Q: The target is eukaryotic protein archease: MFIGGDTLEEAFEQVAMSMFGYMTEIDKVDILMSQDIEADGHDMLSLLFHFLDEFLYVFSAEPYFIAKKVKILSFDRENFKIKARGYGEIFDLDKHPQGTEVKAITYSNMQVHENEDKCELFVIIDI

The starting binder is a nanobody, numbered sequentially along its chain: QVQLVESGGGLVQAGGSLRLSCAASGYGVSRYAFGWFRQAPGKEREGVAAMDRFGIDALYADSVKGRFTISRDKGKNTVYLQMDSLKPEDTATYYCAASLLFSLGMEYAQWGQGTQVTVSS

Predicted complex (target, then binder):
Amino acid sequence: MFIGGDTLEEAFEQVAMSMFGYMTEIDKVDILMSQDIEADGHDMLSLLFHFLDEFLYVFSAEPYFIAKKVKILSFDRENFKIKARGYGEIFDLDKHPQGTEVKAITYSNMQVHENEDKCELFVIIDI
Amino acid sequence: QVQLVESGGGLVQAGGSLRLSCAASGYGVSRYAFGWFRQAPGKEREGVAAMDRFGIDALYADSVKGRFTISRDKGKNTVYLQMDSLKPEDTATYYCAASLLFSLGMEYAQWGQGTQVTVSS
Repeated sequence: MFIGGDTLEEAFEQVAMSMFGYMTEIDKVDILMSQDIEADGHDMLSLLFHFLDEFLYVFSAEPYFIAKKVKILSFDRENFKIKARGYGEIFDLDKHPQGTEVKAITYSNMQVHENEDKCELFVIIDI
Repeated sequence: QVQLVESGGGLVQAGGSLRLSCAASGYGVSRYAFGWFRQAPGKEREGVAAMDRFGIDALYADSVKGRFTISRDKGKNTVYLQMDSLKPEDTATYYCAASLLFSLGMEYAQWGQGTQVTVSS
């Protein structure tokens, strides 16, 4: 996945939403509820990894939540901590087509580029 | 796996105030959002207020916006419902509930026993 944004927070939000877009037809997901995640790391790459991995877990474990929209509630850049909210609903095979299985987030060629005007992320997921 | 104990219900005159408390305990309680629900006799249970797992944001039913405030105690897993400007139509059994999901809907799986609130006119 290659994702851009105006800020680091926006780029993180967009890459999480892109990951959910592999799992189903995101246009068929309604925003009925939310689920919150918390992630931490020891640097920006590990923070990105754990951030995506927390959302992957949310989909893979009961109640099997799928997010259409992701919003970062707080981004602690000093301590590499995120609180975030996924907006969507419980995954339902009668409503949501199964897409590609995302098996894992990888560190393989993972990149975070932060400029004055834009941020760019590169992440390889294991499917 | 979360246990919920409500307290603070009672009889109050219209226009009065009451504060409900919900003590939460058990495994993984920090992962849960909390909600207050109410049920009047002969009516369906309805969501009143909810607070996310972090205590950052709240949701309110339209019928209680501006009158009720949900909050939590730092360091303790206690959730409060401050009810101001109470009306007779607020008379109900009030339930505390917990969920991994943040909403006012009925998808909550963990429920308290309820506390009675009666508002006389």

A: All structures and binding outcomes here are computed predictions, not measurements.

Q: Is binding lower or higher with tryptophan in place of the binder's Asp52 and leucine in place of Asp57?

A: Far lower, as predicted, so the starting design remains the baseline. Both CDR2 aspartates form salt bridges with target Arg85, whereas the variant cannot be placed reliably. Losing those charge pairs may be why, though the substitutions' effects aren't separable.

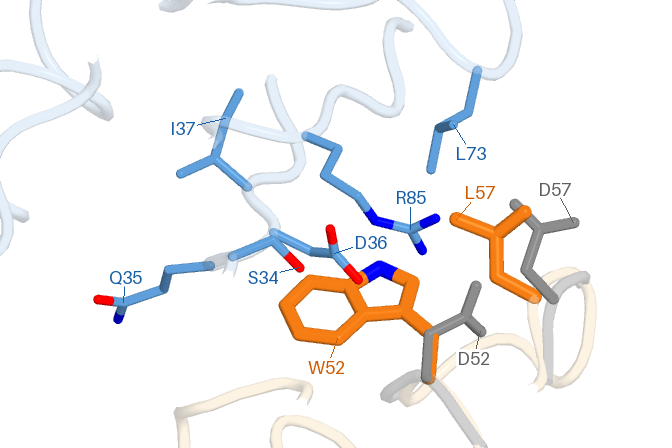
Trp52 and Leu57 are overlaid on the earlier pose near target Asp36 and Arg85, with old side chains gray, new ones orange and target residues blue. In every panel, a dashed line is a polar contact in that particular model; the description keeps to bonds found in a majority of the models.

Q: I'm considering methionine in place of Phe102. Does that design bind better or worse?

A: Much worse; predicted binding drops. In CDR3, Phe102 hydrogen-bonds through its backbone to target Ser34 and rests against Arg85. Methionine yields no dependable pose, suggesting the flat ring helps seat the loop.

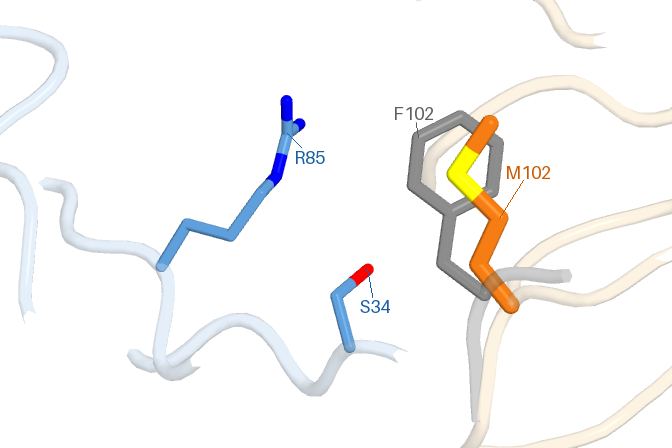
Methionine replaces Phe102 beside target Ser34 and Arg85.

Q: Tell me whether serine in place of Phe54 leaves binding better or worse.

A: Far worse in the model. This CDR2 ring lies against target Asp36, Glu38, Leu73 and Lys83. Serine is probably too small to cover that surface, and the binder's position becomes uncertain.

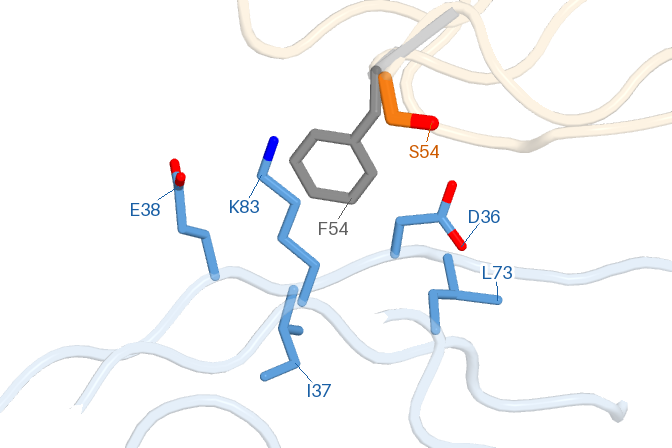
Serine replaces Phe54, overlaid on the earlier pose near target Asp36, Glu38, Leu73 and Lys83.

Q: Would you expect phenylalanine in place of Leu101 to loosen the binder's hold?

A: No, the predicted hold tightens, and this becomes the baseline. Both CDR3 side chains touch target Met33, Gln35, Pro63, Phe65 and Ile90, but the ring may fill this mostly nonpolar patch better. Binder Tyr108 also gains contact with Ile90, while Asp52 stops packing against Arg85 and Ser103 leaves Met33.

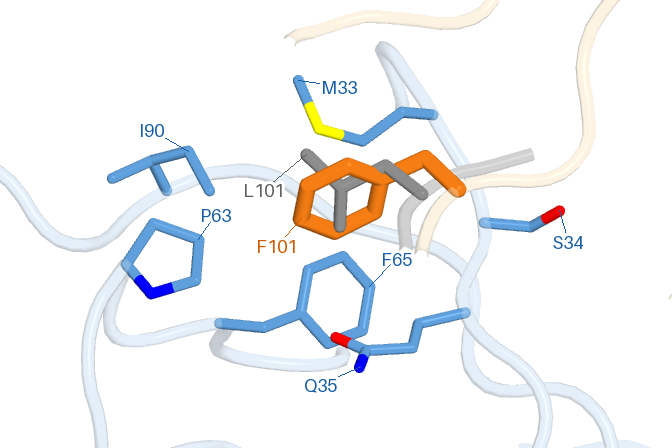
Phenylalanine replaces Leu101 among target Met33, Gln35, Pro63, Phe65 and Ile90.

Q: Do tyrosines in place of Ser103 and Glu107 improve recognition?

A: Yes, predicted recognition improves, and both CDR3 substitutions join the baseline. Position 103, lacking a steady partner, now reaches target Met33, while position 107 shifts from Met33 to Ile90. Aromatic rings plausibly suit these nonpolar residues, though neither earns the credit alone.

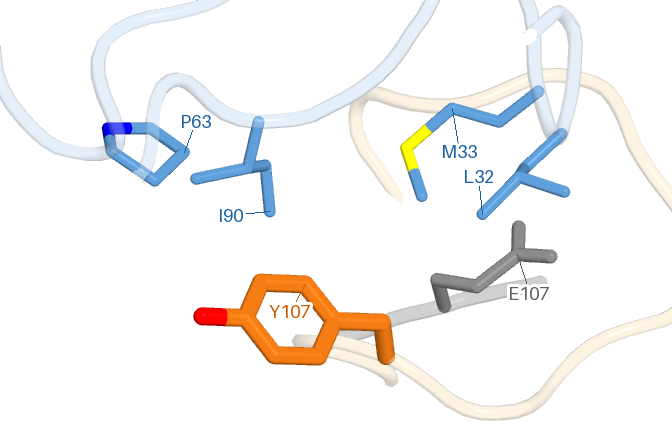
Tyrosine replaces Glu107 near target Met33, Pro63 and Ile90.

Q: Is binding lower or higher with valine in place of Asp57 and aspartate in place of Phe102?

A: Predicted binding is far lower, with no trustworthy pose. Both original residues engage target Arg85, one by charge and one by packing. A new negative charge at 102 apparently cannot replace that arrangement.

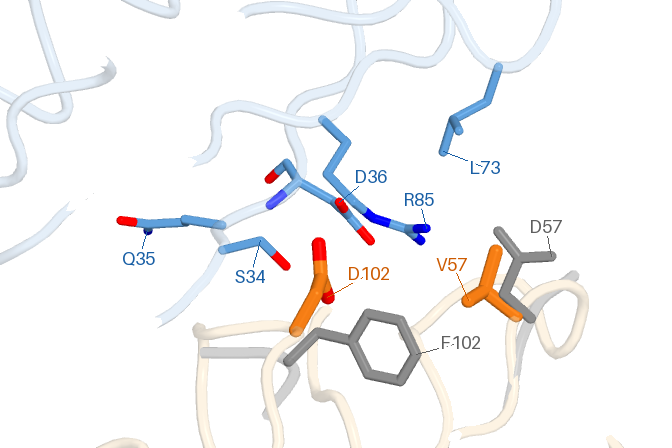
Val57 and Asp102 are overlaid on the earlier pose near target Ser34, Asp36 and Arg85.

Q: Suppose I order serine in place of Phe54 on the current baseline. Better or worse?

A: Much worse again, by prediction, and no clear pose emerges. The revised CDR3 doesn't seem to compensate for removing the ring from target Asp36, Glu38, Leu73 and Lys83.

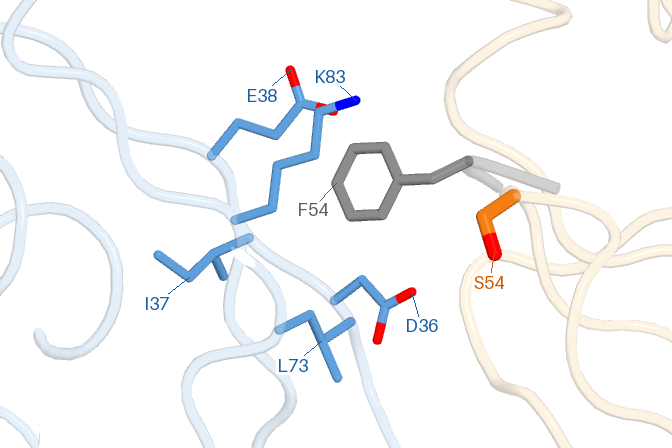
Serine replaces Phe54 beside target Asp36, Glu38, Leu73 and Lys83.

Q: Does asparagine in place of Tyr103 leave binding better or worse?

A: Worse, as modelled. Tyrosine leans on target Met33, while the shorter, polar asparagine finds no lasting contact. Binder Tyr107 picks up Met33, apparently without making up the loss.

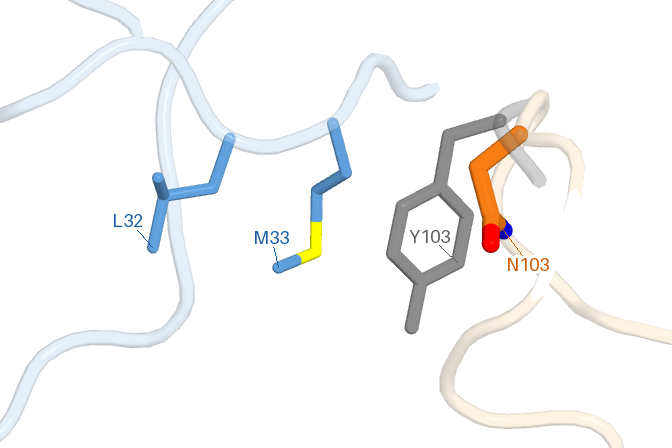
Asparagine replaces Tyr103 near target Leu32 and Met33.

Q: Would isoleucine in place of Phe102 loosen the hold?

A: Yes, the predicted hold loosens greatly. Isoleucine keeps the backbone pairing with target Ser34 and the packing against Arg85, but loses the other hydrogen bond to Ser34. Binder Tyr107 leaves Ile90, although binder Arg31 gains a salt bridge with target Glu54. These shifts don't fully explain so large a drop; the ring's shape may matter.

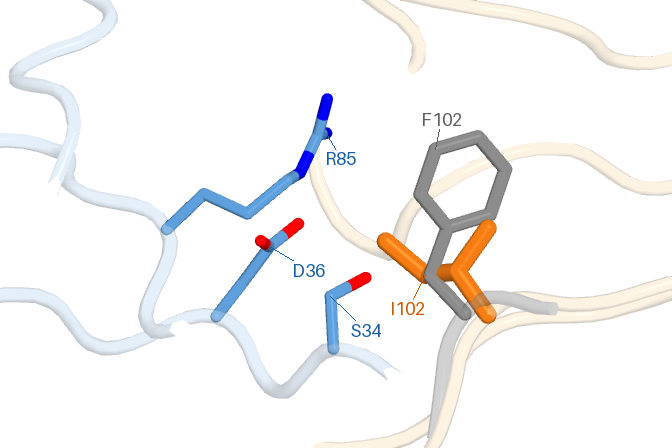
Isoleucine replaces Phe102 beside target Ser34, Asp36 and Arg85.

Q: Do lysine in place of Arg53 and tryptophan in place of Tyr107 improve recognition?

A: No, predicted recognition worsens. In CDR2, lysine keeps arginine's packing on target Asp36 and hydrogen bond to its backbone, but loses the Glu38 salt bridge. Tryptophan gives up Ile90 and only grazes Met33, and binder Ile56 leaves Leu73. Either substitution could be responsible.

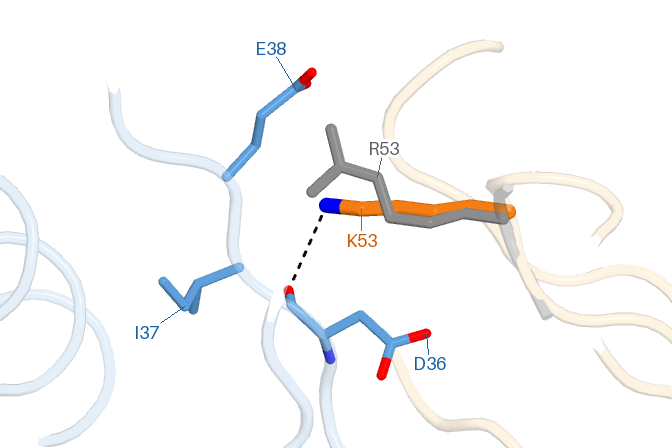
Lysine replaces Arg53 near target Asp36 and Glu38.

Q: Is binding lower or higher with serine in place of Asp52?

A: Lower, in the prediction. Aspartate sits near the like charge of target Asp36 but pairs with Arg85; serine merely brushes both. Binder Phe54 also trades Leu73 for Ile37. The salt bridge seems worth more than relief from the repulsion.

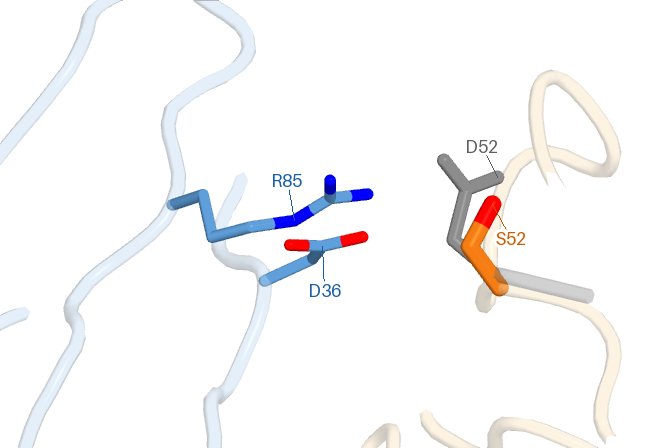
Serine replaces Asp52 beside target Asp36 and Arg85.

Q: I'm weighing arginine in place of Asp52. Does it bind better or worse?

A: Far worse; expected binding falls and the pose is unresolved. Arginine could attract target Asp36, but it probably turns the pairing with Arg85 into repulsion and adds bulk.

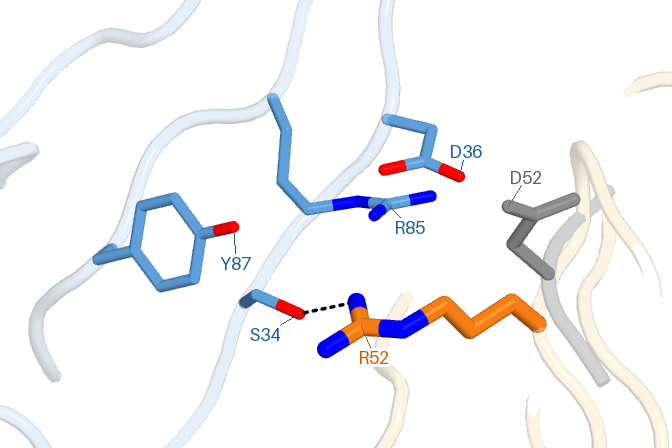
Arginine replaces Asp52 near target Asp36, Arg85 and Tyr87.

Q: Tell me whether leucine in place of Phe54 makes binding better or worse.

A: Far worse, as computed. Instead of the ring's broad packing, leucine only skims target Leu73 and Arg85. Binder Ile56 loses Leu73, Asp52 moves away from Asp36, and Arg53 swaps its hydrogen bond to Asp36's backbone for a salt bridge with that residue. Being hydrophobic seems insufficient here.

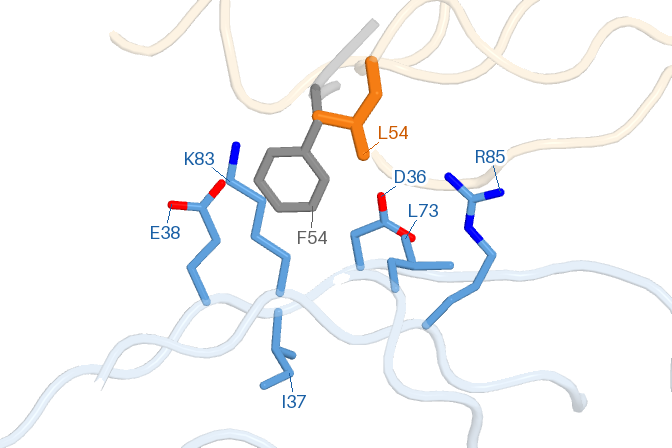
Leucine replaces Phe54 near target Asp36, Leu73, Lys83 and Arg85.

Q: Would you expect lysine in place of Tyr108 to loosen the hold?

A: No, the modelled hold tightens, and lysine enters the baseline. This CDR3 tyrosine, by now resting against target Pro63, gives way to a salt bridge with neighboring Glu62. A long, positive side chain plausibly suits that acidic loop residue.

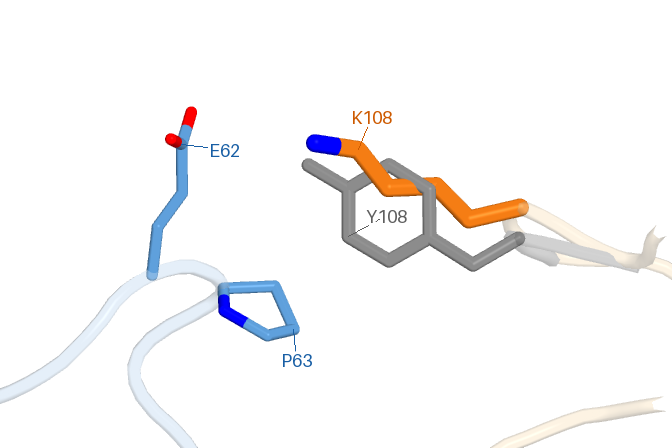
Lysine replaces Tyr108 beside target Glu62 and Pro63.

Q: Does histidine in place of Asp52 improve recognition?

A: No, predicted recognition worsens sharply, with no reliable placement. Histidine removes the like charge near target Asp36 but cannot supply the negative partner for Arg85. Its bulk may explain why the setback is larger than with serine.

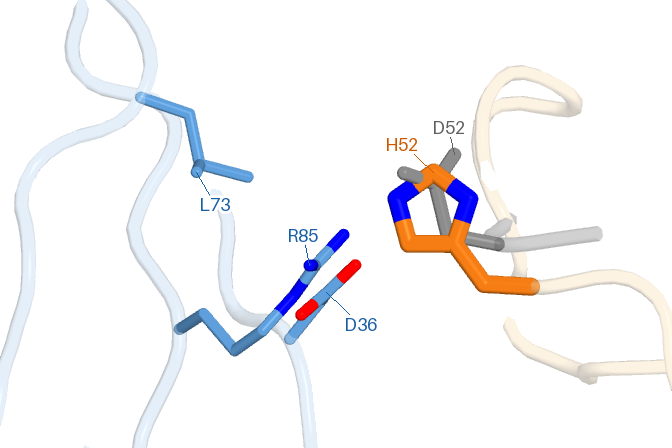
Histidine replaces Asp52 near target Asp36, Leu73 and Arg85.

Q: Is binding lower or higher with glycine in place of Tyr107?

A: Lower, by prediction. Tyrosine covers target Pro63 and Ile90 in this baseline, while glycine makes no stable contact. Binder Lys108 moves onto Ile90 and loses its Glu62 salt bridge, so the ring may also help position its neighbor.

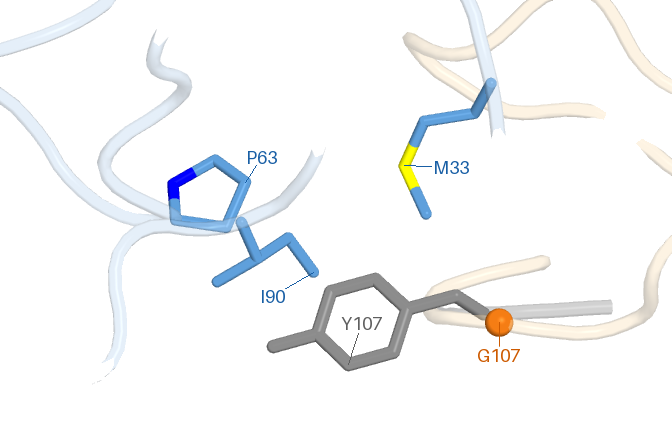
Glycine replaces Tyr107 near target Met33, Pro63 and Ile90.

Q: Which design comes out best?

A: The one carrying Phe101, Tyr103, Tyr107 and Lys108, predicted to bind far better than the start, with a confidently modelled interface: QVQLVESGGGLVQAGGSLRLSCAASGYGVSRYAFGWFRQAPGKEREGVAAMDRFGIDALYADSVKGRFTISRDKGKNTVYLQMDSLKPEDTATYYCAASLFFYLGMYKAQWGQGTQVTVSS

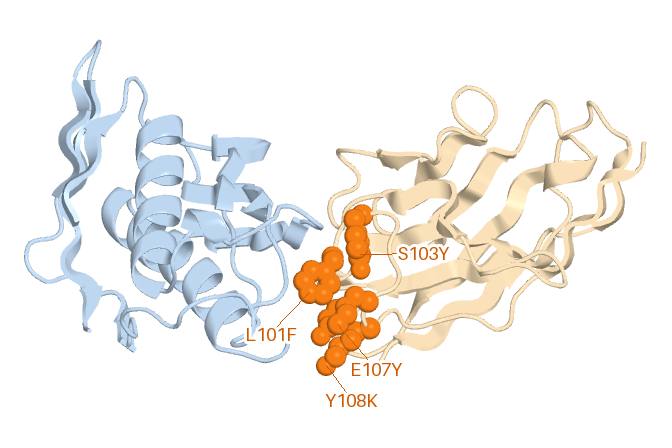
The final complex shows the target in pale blue and the binder in pale orange, with side chains that differ from the start as orange spheres.

Q: What does this target want from a binder?

A: The predictions favor a CDR2 that matches the charges on the target's strands: Asp52 and Asp57 for Arg85, and Arg53 for Glu38, although positions 53 and 57 are never changed alone. Binder Ile56 adds contact with Leu73. Phenylalanine is strongly favored at 54 and at 102, whose backbone pairs with target Ser34.

Elsewhere in CDR3, they favor aromatic rings at 101, 103 and 107 over the target's nonpolar patch of Met33, Pro63, Phe65 and Ile90, with lysine at 108 reaching Glu62. They argue against neutral or positive residues at 52, especially bulky ones, nonaromatic replacements at 54 or 102, and shrinking the tyrosines at 103 or 107.